Antibody variants against a bacterial HTH cro/C1-type domain

The target was a bacterial HTH cro/C1-type domain-containing protein: MSDDVVHNRIAVLRADRRVSRRGLAEALGVHYQTVGYLERGEYAPSLHLALRIARYFDVPVESVFSLEEFPRLT

The starting antibody Fv, with each chain numbered sequentially, was: VH: QVQLVQSGAEVKKPGASVKVSCKASGYNVDDSEMHWVRQAPGQGLEWMGRIIFSDADTKYAPRLQDRVTMTRDTSTSTVYMELSSLRSEDTAVYYCARLYQSGGEDYMYWGQGTTVTVSS VL: DVVMTQSPLSLPVTLGQPASISCKSSQSLVDDEGGNELNWFQQRPGQSPRRLIYEASKRSSGVPDRFSGSGSGTDFTLKISRVEAEDVGVYYCMQDLEEPWTFGQGTRLEIK

Predicted complex (target, then binder):
């Protein structure tokens, strides 16, 4: 475990709610490229931002971000 | 309506450091990515990196990452770019740029530029 | 890094005539939502750059409609329908699909 990766389901939740990257960015008060960074794991959000994202989707924060991989749906 | 005001011109010797500031006068920039781009005399544009203002998260161009540091001060709405171990090829105009969106539109505004001259 | 190649590098144009600048990227600039992450900038003599076009074809606020962008994937074009004296300067394309952002070499537009 030399490398902890924060996994996220932002793109999945956004698609489920039919929200564009630009739409989510507007709601969060960030640029849409910042949402892109978040979705790709290139930007680890502060706790405050992570909680705001979870609140936007109305789910617990651990449903959005995890140190463990999320289960795949096939 | 957003104005970015950068610090004044600098003359440095090789091996020194320079710290350039970029202030958003009277505005909250928590929604912004703040980018730094430089332009050597008679040359094109080179991206140096960016800082996400709200969280201070940074990403730097690989060629500069061991010499560049970006920081911000939320109380003054100011970002800083510091470049260390200066060389003559670091002589350039350094620009900050604010990238944000509002009302479904994308906006990008640039500071006036800061000339940094590195000479022996 | 994504390489951006502009042509021509020098563009003398007669006032009132159209101008066209090409930009090619070393890889596709299409993001996962189908948008093209290609920007065009104008830098007038002695001034900071100004963004003209984002997402390949969207004009930035305050940019005259004589400027238009087109293209997708790897091939992009900036057009000026009628060149005016104030259009003198250097034009850059830039990709923002991946960091580091990379710029084309620039196209110097001059009035004949």
């Amino acid at each position: 475990m030399s490398d902890d990766v924060v996994h996220n389901r932002i793109a999945v939740l956004r698609a489920d709610r039919r929200v564009s990257r630009r739409g989510l960015a507007e709601a969060l008060g960030v640029h849409y490229q910042t949402v892109g960074y978040l979705e790709r794991g290139e930007y680890a959000p502060s706790l405050h931002l992570a909680l705001r994202i979870a609140r936007y989707f109305d789910v617990p924060v651990e449903s959005v971000f995890s140190l463990e991989e999320f289960p795949r749906l096939t | 309506q957003v104005q970015l005001v950068q610090s004044g011109a600098e003359v440095k010797k090789p091996g020194a450091s320079v710290k350039v500031s970029c202030k958003a006068s009277g505005y909250n920039v928590d929604d912004s990515e703040m980018h730094w781009v430089r332009q050597a005399p008679g040359q094109g544009l080179e991206w140096m990196g960016r800082i996400i203002f709200s969280d201070a998260d940074t990403k730097y161009a690989p060629r500069l990452q061991d010499r560049v540091t970006m920081t911000r001060d939320t109380s003054t709405s100011t970002v800083y770019m510091e470049l260390s171990s200066l060389r003559s090829e670091d002589t350039a105009v350094y620009y900050c740029a604010r990238l944000y969106q509002s009302g479904g539109e994308d906006y990008m505004y640039w500071g006036q530029g800061t000339t940094v001259t590195v000479s022996s | 890094d994504v390489v951006m190649t502009q042509s021509p590098l020098s563009l003398p144009v007669t006032l009132g005539q159209p101008a066209s600048i090409s930009c090619k990227s070393s890889q596709s600039l299409v993001d996962d939502e189908g948008g093209n992450e290609l920007n065009w900038f104008q830098q007038r003599p002695g001034q900071s750059p100004r963004r003209l076009i984002y997402e390949a074809s969207k004009r930035s606020s305050g940019v005259p409609d004589r400027f238009s962008g087109s293209g997708s994937g790897t091939d992009f074009t900036l057009k000026i329908s009628r060149v005016e004296a104030e259009d003198v300067g250097v034009y850059y394309c830039m990709q923002d699909l991946e960091e580091p952002w990379t710029f084309g070499q620039g196209t110097r537009l001059e009035i004949k």

All structures and outcomes described here were predicted rather than measured, and real binding may differ.

The first candidate carried L:D32E in CDR-L1 (L: and H: mark the light and heavy chains, and target residues have no prefix). The aspartate formed a salt bridge with R21 and lay near the like charge of E39. Predicted affinity was essentially unchanged, and the starting design remained the reference. Glutamate kept both features and packed against R21, while L:D31 lost its bridge to that arginine, suggesting an even exchange.

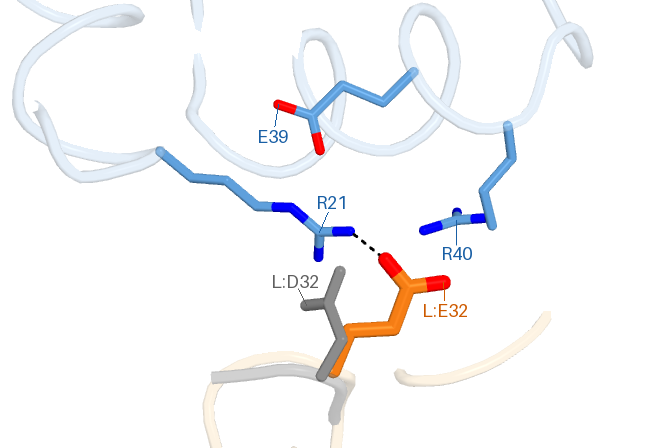
L:D32E, with the old side chain in gray, the new one in orange, and target R21, E39 and R40 in blue. The close-ups each come from a single predicted structure, whose polar contacts are dashed; a bond that most other predictions lack is treated as absent in the text.

L:E99D shortened a CDR-L3 glutamate that hydrogen-bonded to Y37 and rested against it. This candidate ranked level with the reference and was set aside. Aspartate preserved both contacts but lay close to the negative E42. New interactions elsewhere, including a salt bridge from H:K59 to E42, may have offset the repulsion.

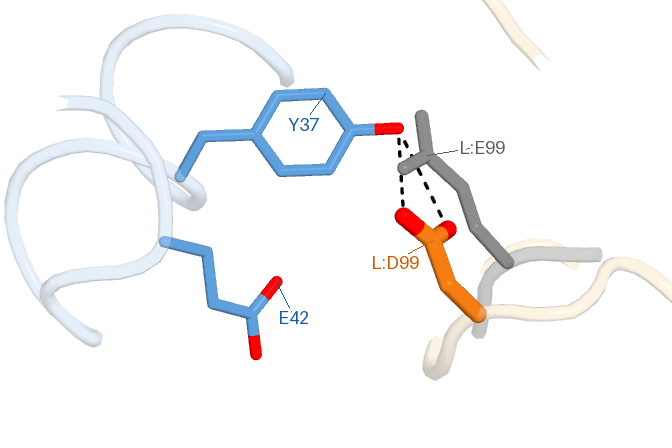
L:E99D beside target Y37 and E42.

In CDR-L1, L:E37L replaced a glutamate that hydrogen-bonded to Y32. Predicted affinity increased, and the candidate became the reference. Leucine only grazed R22 and Y32, but the heavy-chain contacts shifted: H:D31 gained hydrogen bonds to Y43 and S46, while H:E33 and H:D55 gave up some interactions. The benefit may have come from this resettling, or from no longer stripping water from an acid at the interface.

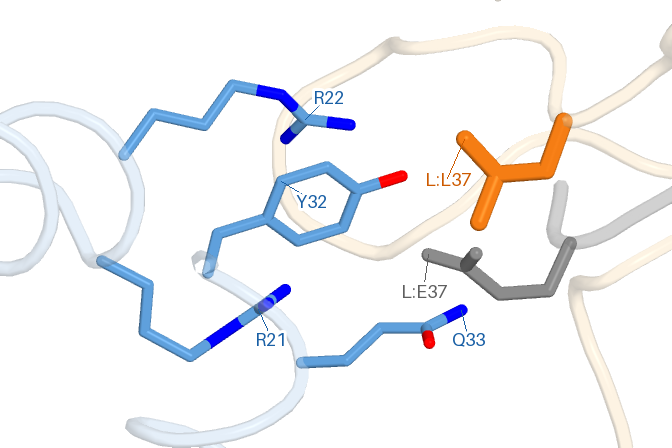
L:E37L among target R21, R22, Y32 and Q33.

H:D31E lengthened the CDR-H1 aspartate that now bonded to Y43 and to the side chain and backbone of S46, and touched target L49. It ranked lower and was dropped. Glutamate kept the side-chain contacts but lost the S46 backbone, and H:S54 lost its bond to the A44 backbone. The shorter acid apparently fitted this target loop more closely.

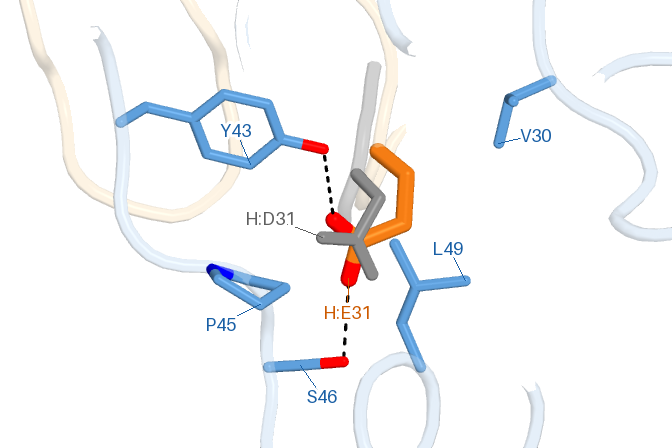
H:D31E with target V30, Y43, P45, S46 and L49.

H:D55I altered a CDR-H2 aspartate that lay against Y43 and hydrogen-bonded to the A44 backbone. The mutation was expected to reduce affinity greatly and was not kept. Isoleucine still met Y43, but the bond to A44 vanished, as did those from H:S54 to A44 and from H:D31 to Y43. The aspartate probably supported a polar network that hydrophobic contact could not replace.

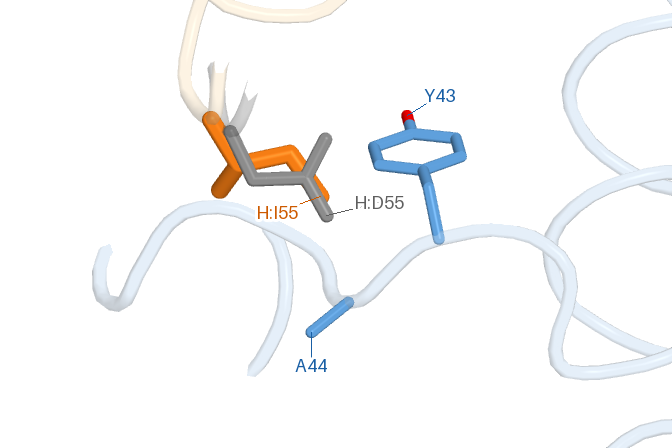
H:D55I next to target Y43 and A44.

The next mutation, H:E33L in CDR-H1, removed a glutamate that hydrogen-bonded to T34 and packed against Y37. The ranking hardly moved, so the reference stood. Leucine kept the Y37 contact without the bond to T34, and hydrogen bonds from H:D31 to Y43 and L:D96 to Q33 also lapsed. The glutamate's polar group therefore seemed to bring little net benefit.

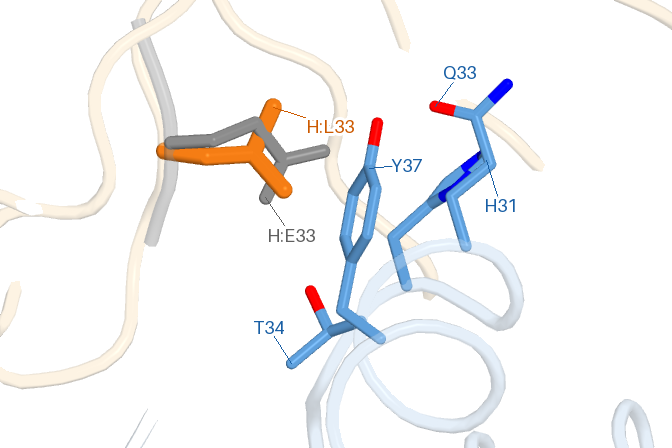
H:E33L facing target H31, Q33, T34 and Y37.

L:D31G put glycine in place of a CDR-L1 aspartate that formed salt bridges with R21 and R22. The candidate ranked far lower and was discarded. Its placement on the target could not be predicted reliably, leaving no new contacts to interpret. Lost charge pairing and a more flexible loop were both plausible causes.

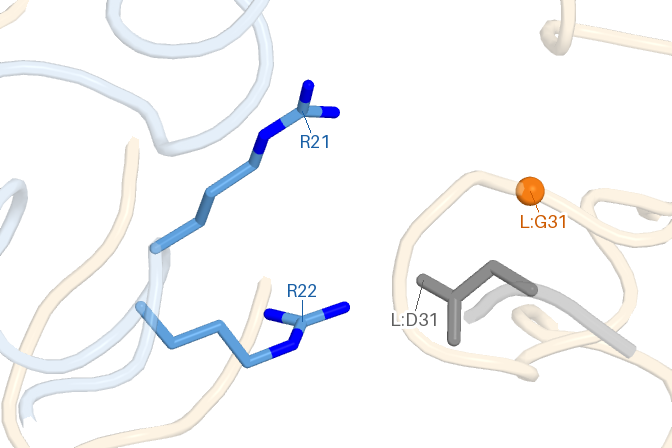
L:D31G with target R21 and R22.

In CDR-L3, L:D96N changed an aspartate whose backbone hydrogen-bonded to Q33. Predicted affinity decreased sharply, and the aspartate was retained. Asparagine bonded to Q33 through its side chain instead. H:D31 lost its hydrogen bonds to Y43 and S46, while H:E33 and H:D55 regained earlier contacts. This reversed the shift seen with L:E37L, suggesting that the cost lay in how the whole Fv sat on the target.

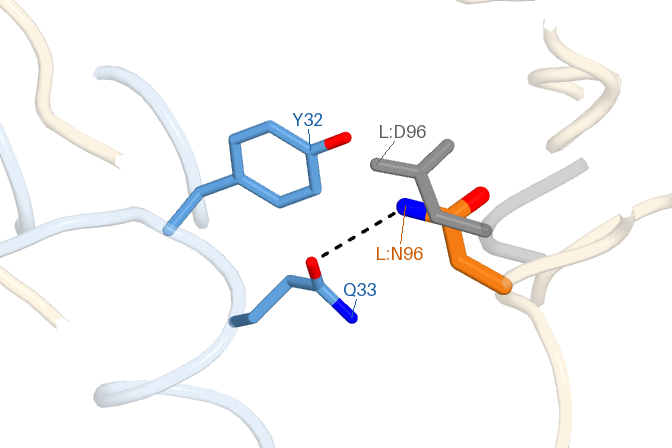
L:D96N near target Y32 and Q33.

H:D57N exchanged acid for amide in CDR-H2, where the aspartate lay against E42 and Y43. This mutation was expected to enhance affinity and joined L:E37L in the reference. Asparagine kept the packing and added a hydrogen bond to the E42 backbone. A neutral group able to donate hydrogen bonds probably suited this acidic neighbor better than another negative charge.

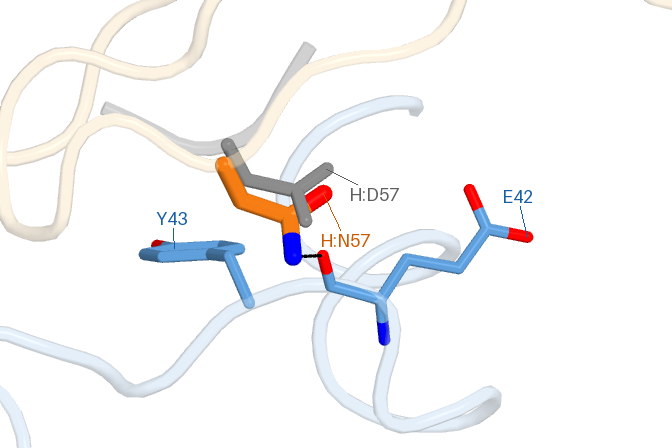
H:D57N alongside target E42 and Y43.

L:E55D shortened the CDR-L2 glutamate that formed a salt bridge with R22. Predicted affinity stayed about the same, and the mutation was not adopted. Aspartate made only glancing contact with R22 and Y32. The bridge appeared dispensable, perhaps because acids in CDR-L1 also lay near R22.

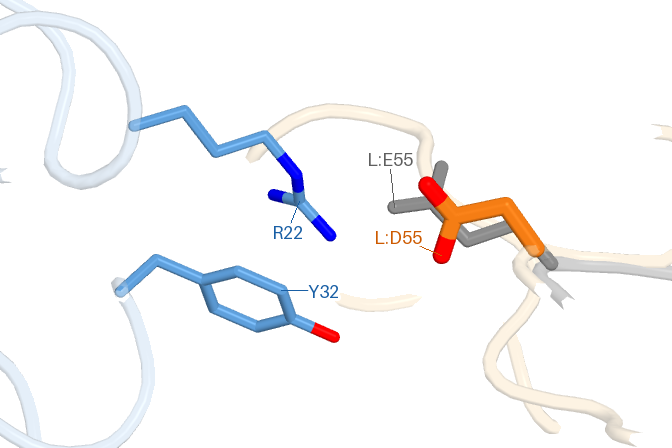
L:E55D with target R22 and Y32.

H:G103Y introduced an aromatic ring at a CDR-H3 glycine whose backbone hydrogen-bonded to E26. The candidate ranked alongside the reference without replacing it. The backbone bond survived, the ring found no partner, and H:Q101 lost its bond to the R22 backbone. The position seemed to tolerate bulk without profiting from it.

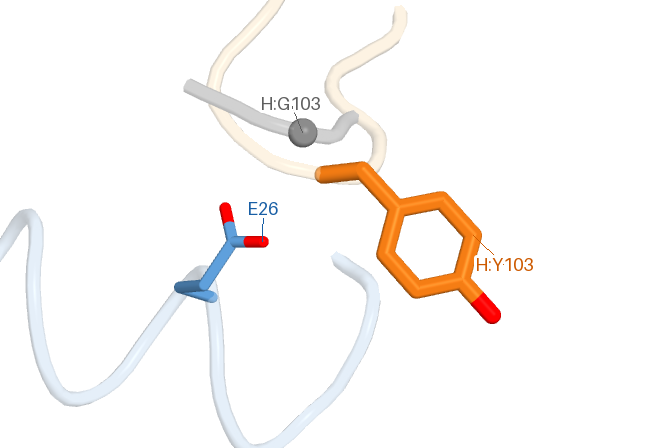
H:G103Y near target E26.

H:E33A trimmed the CDR-H1 glutamate, which by this stage only rested against Y37. Predicted affinity increased, and the mutation was added to the reference. Alanine still touched Y37. Nearby, H:D31 gained a backbone hydrogen bond to T34 and packing against Y43, and H:H35 bonded to Q33, although some contacts were lost, including the bridge from L:D31 to R21. Since leucine had removed the same charge without benefit, small size was the likelier explanation, allowing neighboring residues to approach the target.

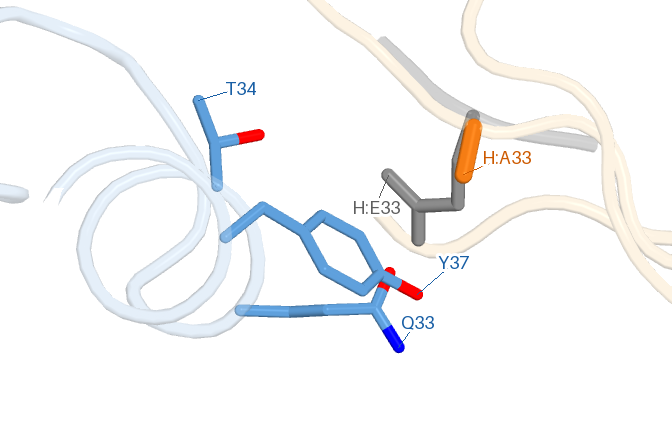
H:E33A opposite target Q33, T34 and Y37.

The adjacent CDR-H1 mutation H:M34L replaced a methionine that had no persistent contact with the target. It had no appreciable effect on predicted affinity and was left out. Leucine did not engage the target either, consistent with a side chain outside the binding surface.

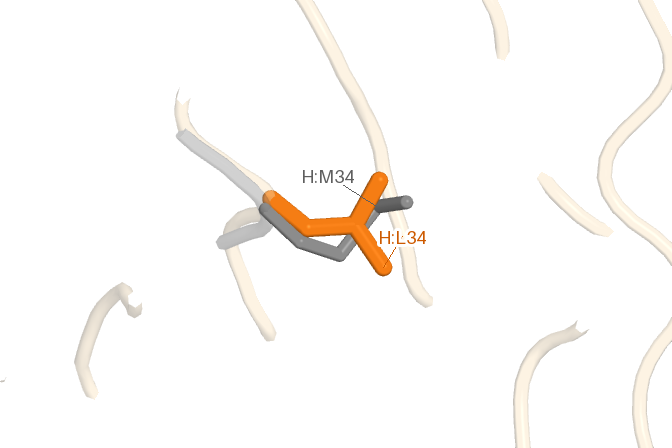
H:M34L, with no target residue near enough to be shown.

L:D32E was then tried in the current reference, where this CDR-L1 aspartate still paired with R21. The candidate again ranked about the same and was not carried forward. Glutamate reproduced the salt bridge, suggesting that the flexible arginine could accommodate either length of acid.

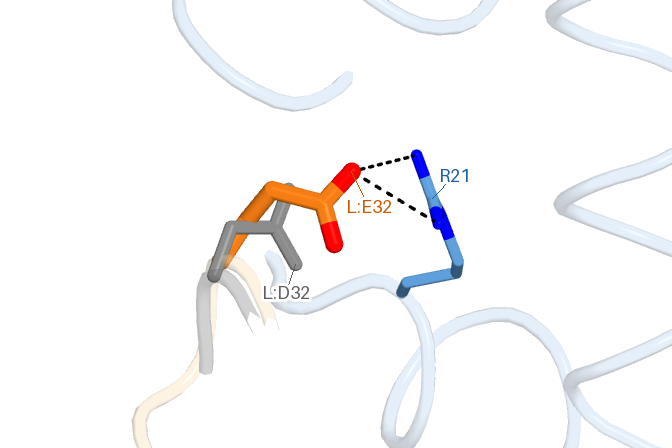
L:D32E beside target R21.

H:A33Y placed tyrosine at the CDR-H1 site where alanine touched Y37. A large decrease in affinity was predicted, and alanine stayed. Tyrosine hydrogen-bonded to target H31 and Q33 and packed against Q33, T34 and Y37, and the light chain gained salt bridges to R21. However, H:D31 lost its contacts with T34 and Y43. The ring probably held that part of the loop away from the target, at a cost that its own contacts did not repay.

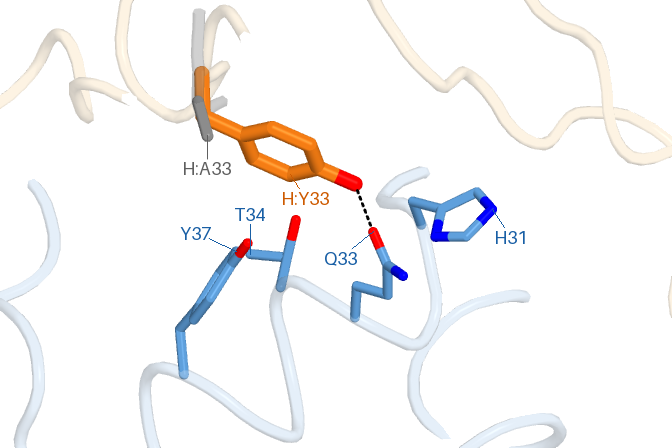
H:A33Y among target H31, Q33, T34 and Y37.

L:D32W substituted tryptophan for the CDR-L1 aspartate bridging to R21. Predicted affinity was little altered, and the reference was kept. Tryptophan lay against R21 and Y32, while H:Q101 regained its bond to the R22 backbone and H:N57 lost its packing with E42. Contact with the broad indole ring may have compensated for the missing salt bridge.

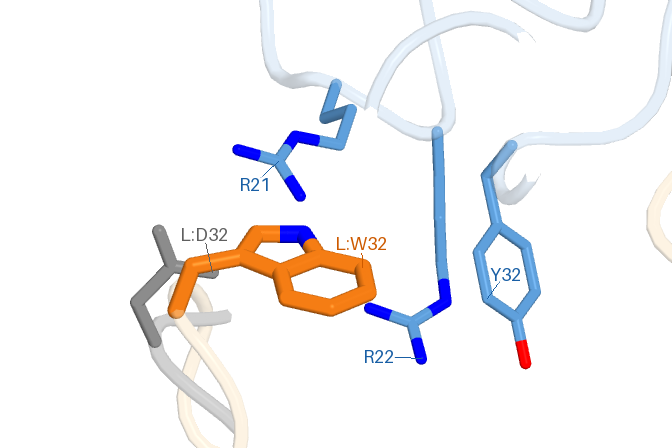
L:D32W with target R21, R22 and Y32.

The best candidate overall carried H:E33A/H:D57N/L:E37L. It ranked far higher than the starting design, and its interface was predicted with confidence. Its sequence was: VH: QVQLVQSGAEVKKPGASVKVSCKASGYNVDDSAMHWVRQAPGQGLEWMGRIIFSDANTKYAPRLQDRVTMTRDTSTSTVYMELSSLRSEDTAVYYCARLYQSGGEDYMYWGQGTTVTVSS VL: DVVMTQSPLSLPVTLGQPASISCKSSQSLVDDEGGNLLNWFQQRPGQSPRRLIYEASKRSSGVPDRFSGSGSGTDFTLKISRVEAEDVGVYYCMQDLEEPWTFGQGTRLEIK

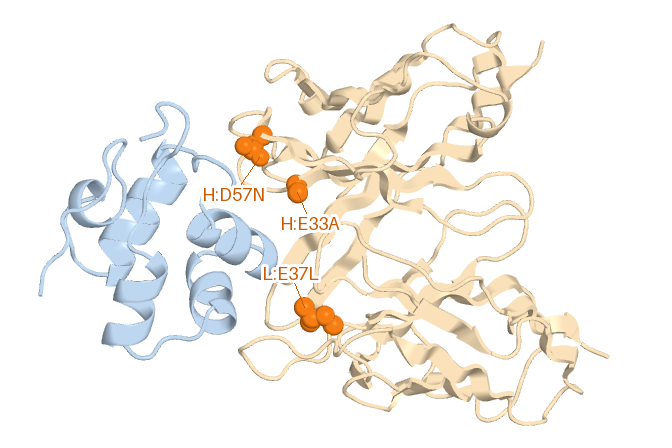
The whole final complex, with the target in pale blue, the antibody in pale orange and the side chains that differ from the start as orange spheres.

Along the target loop from E42 to S46, the predictions favored short polar side chains able to bond to its backbone: aspartate at H:D31 and H:D55, supported by H:S54, and a neutral amide at H:N57 beside E42. Against Y37 they favored the small H:A33, with H:R50, H:I52 and L:E99 also contacting that tyrosine. H:L99, H:Q101 and H:D106 surrounded target H31, although their preferences were not tested.

In the light chain, the predictions favored an acidic CDR-L1 facing R14, R21 and R22, with L:D31 retained and the untested L:E33 supplying further salt bridges. They also preferred an uncharged leucine at L:L37 and aspartate at L:D96, even though neither made substantial direct contact in the final model. L:D32, L:E55, L:E99, H:M34 and H:G103 tolerated the substitutions tried. The changes to avoid were a bulky ring at H:A33, a longer acid at H:D31, a hydrophobic replacement for H:D55, glycine at L:D31 and an amide at L:D96.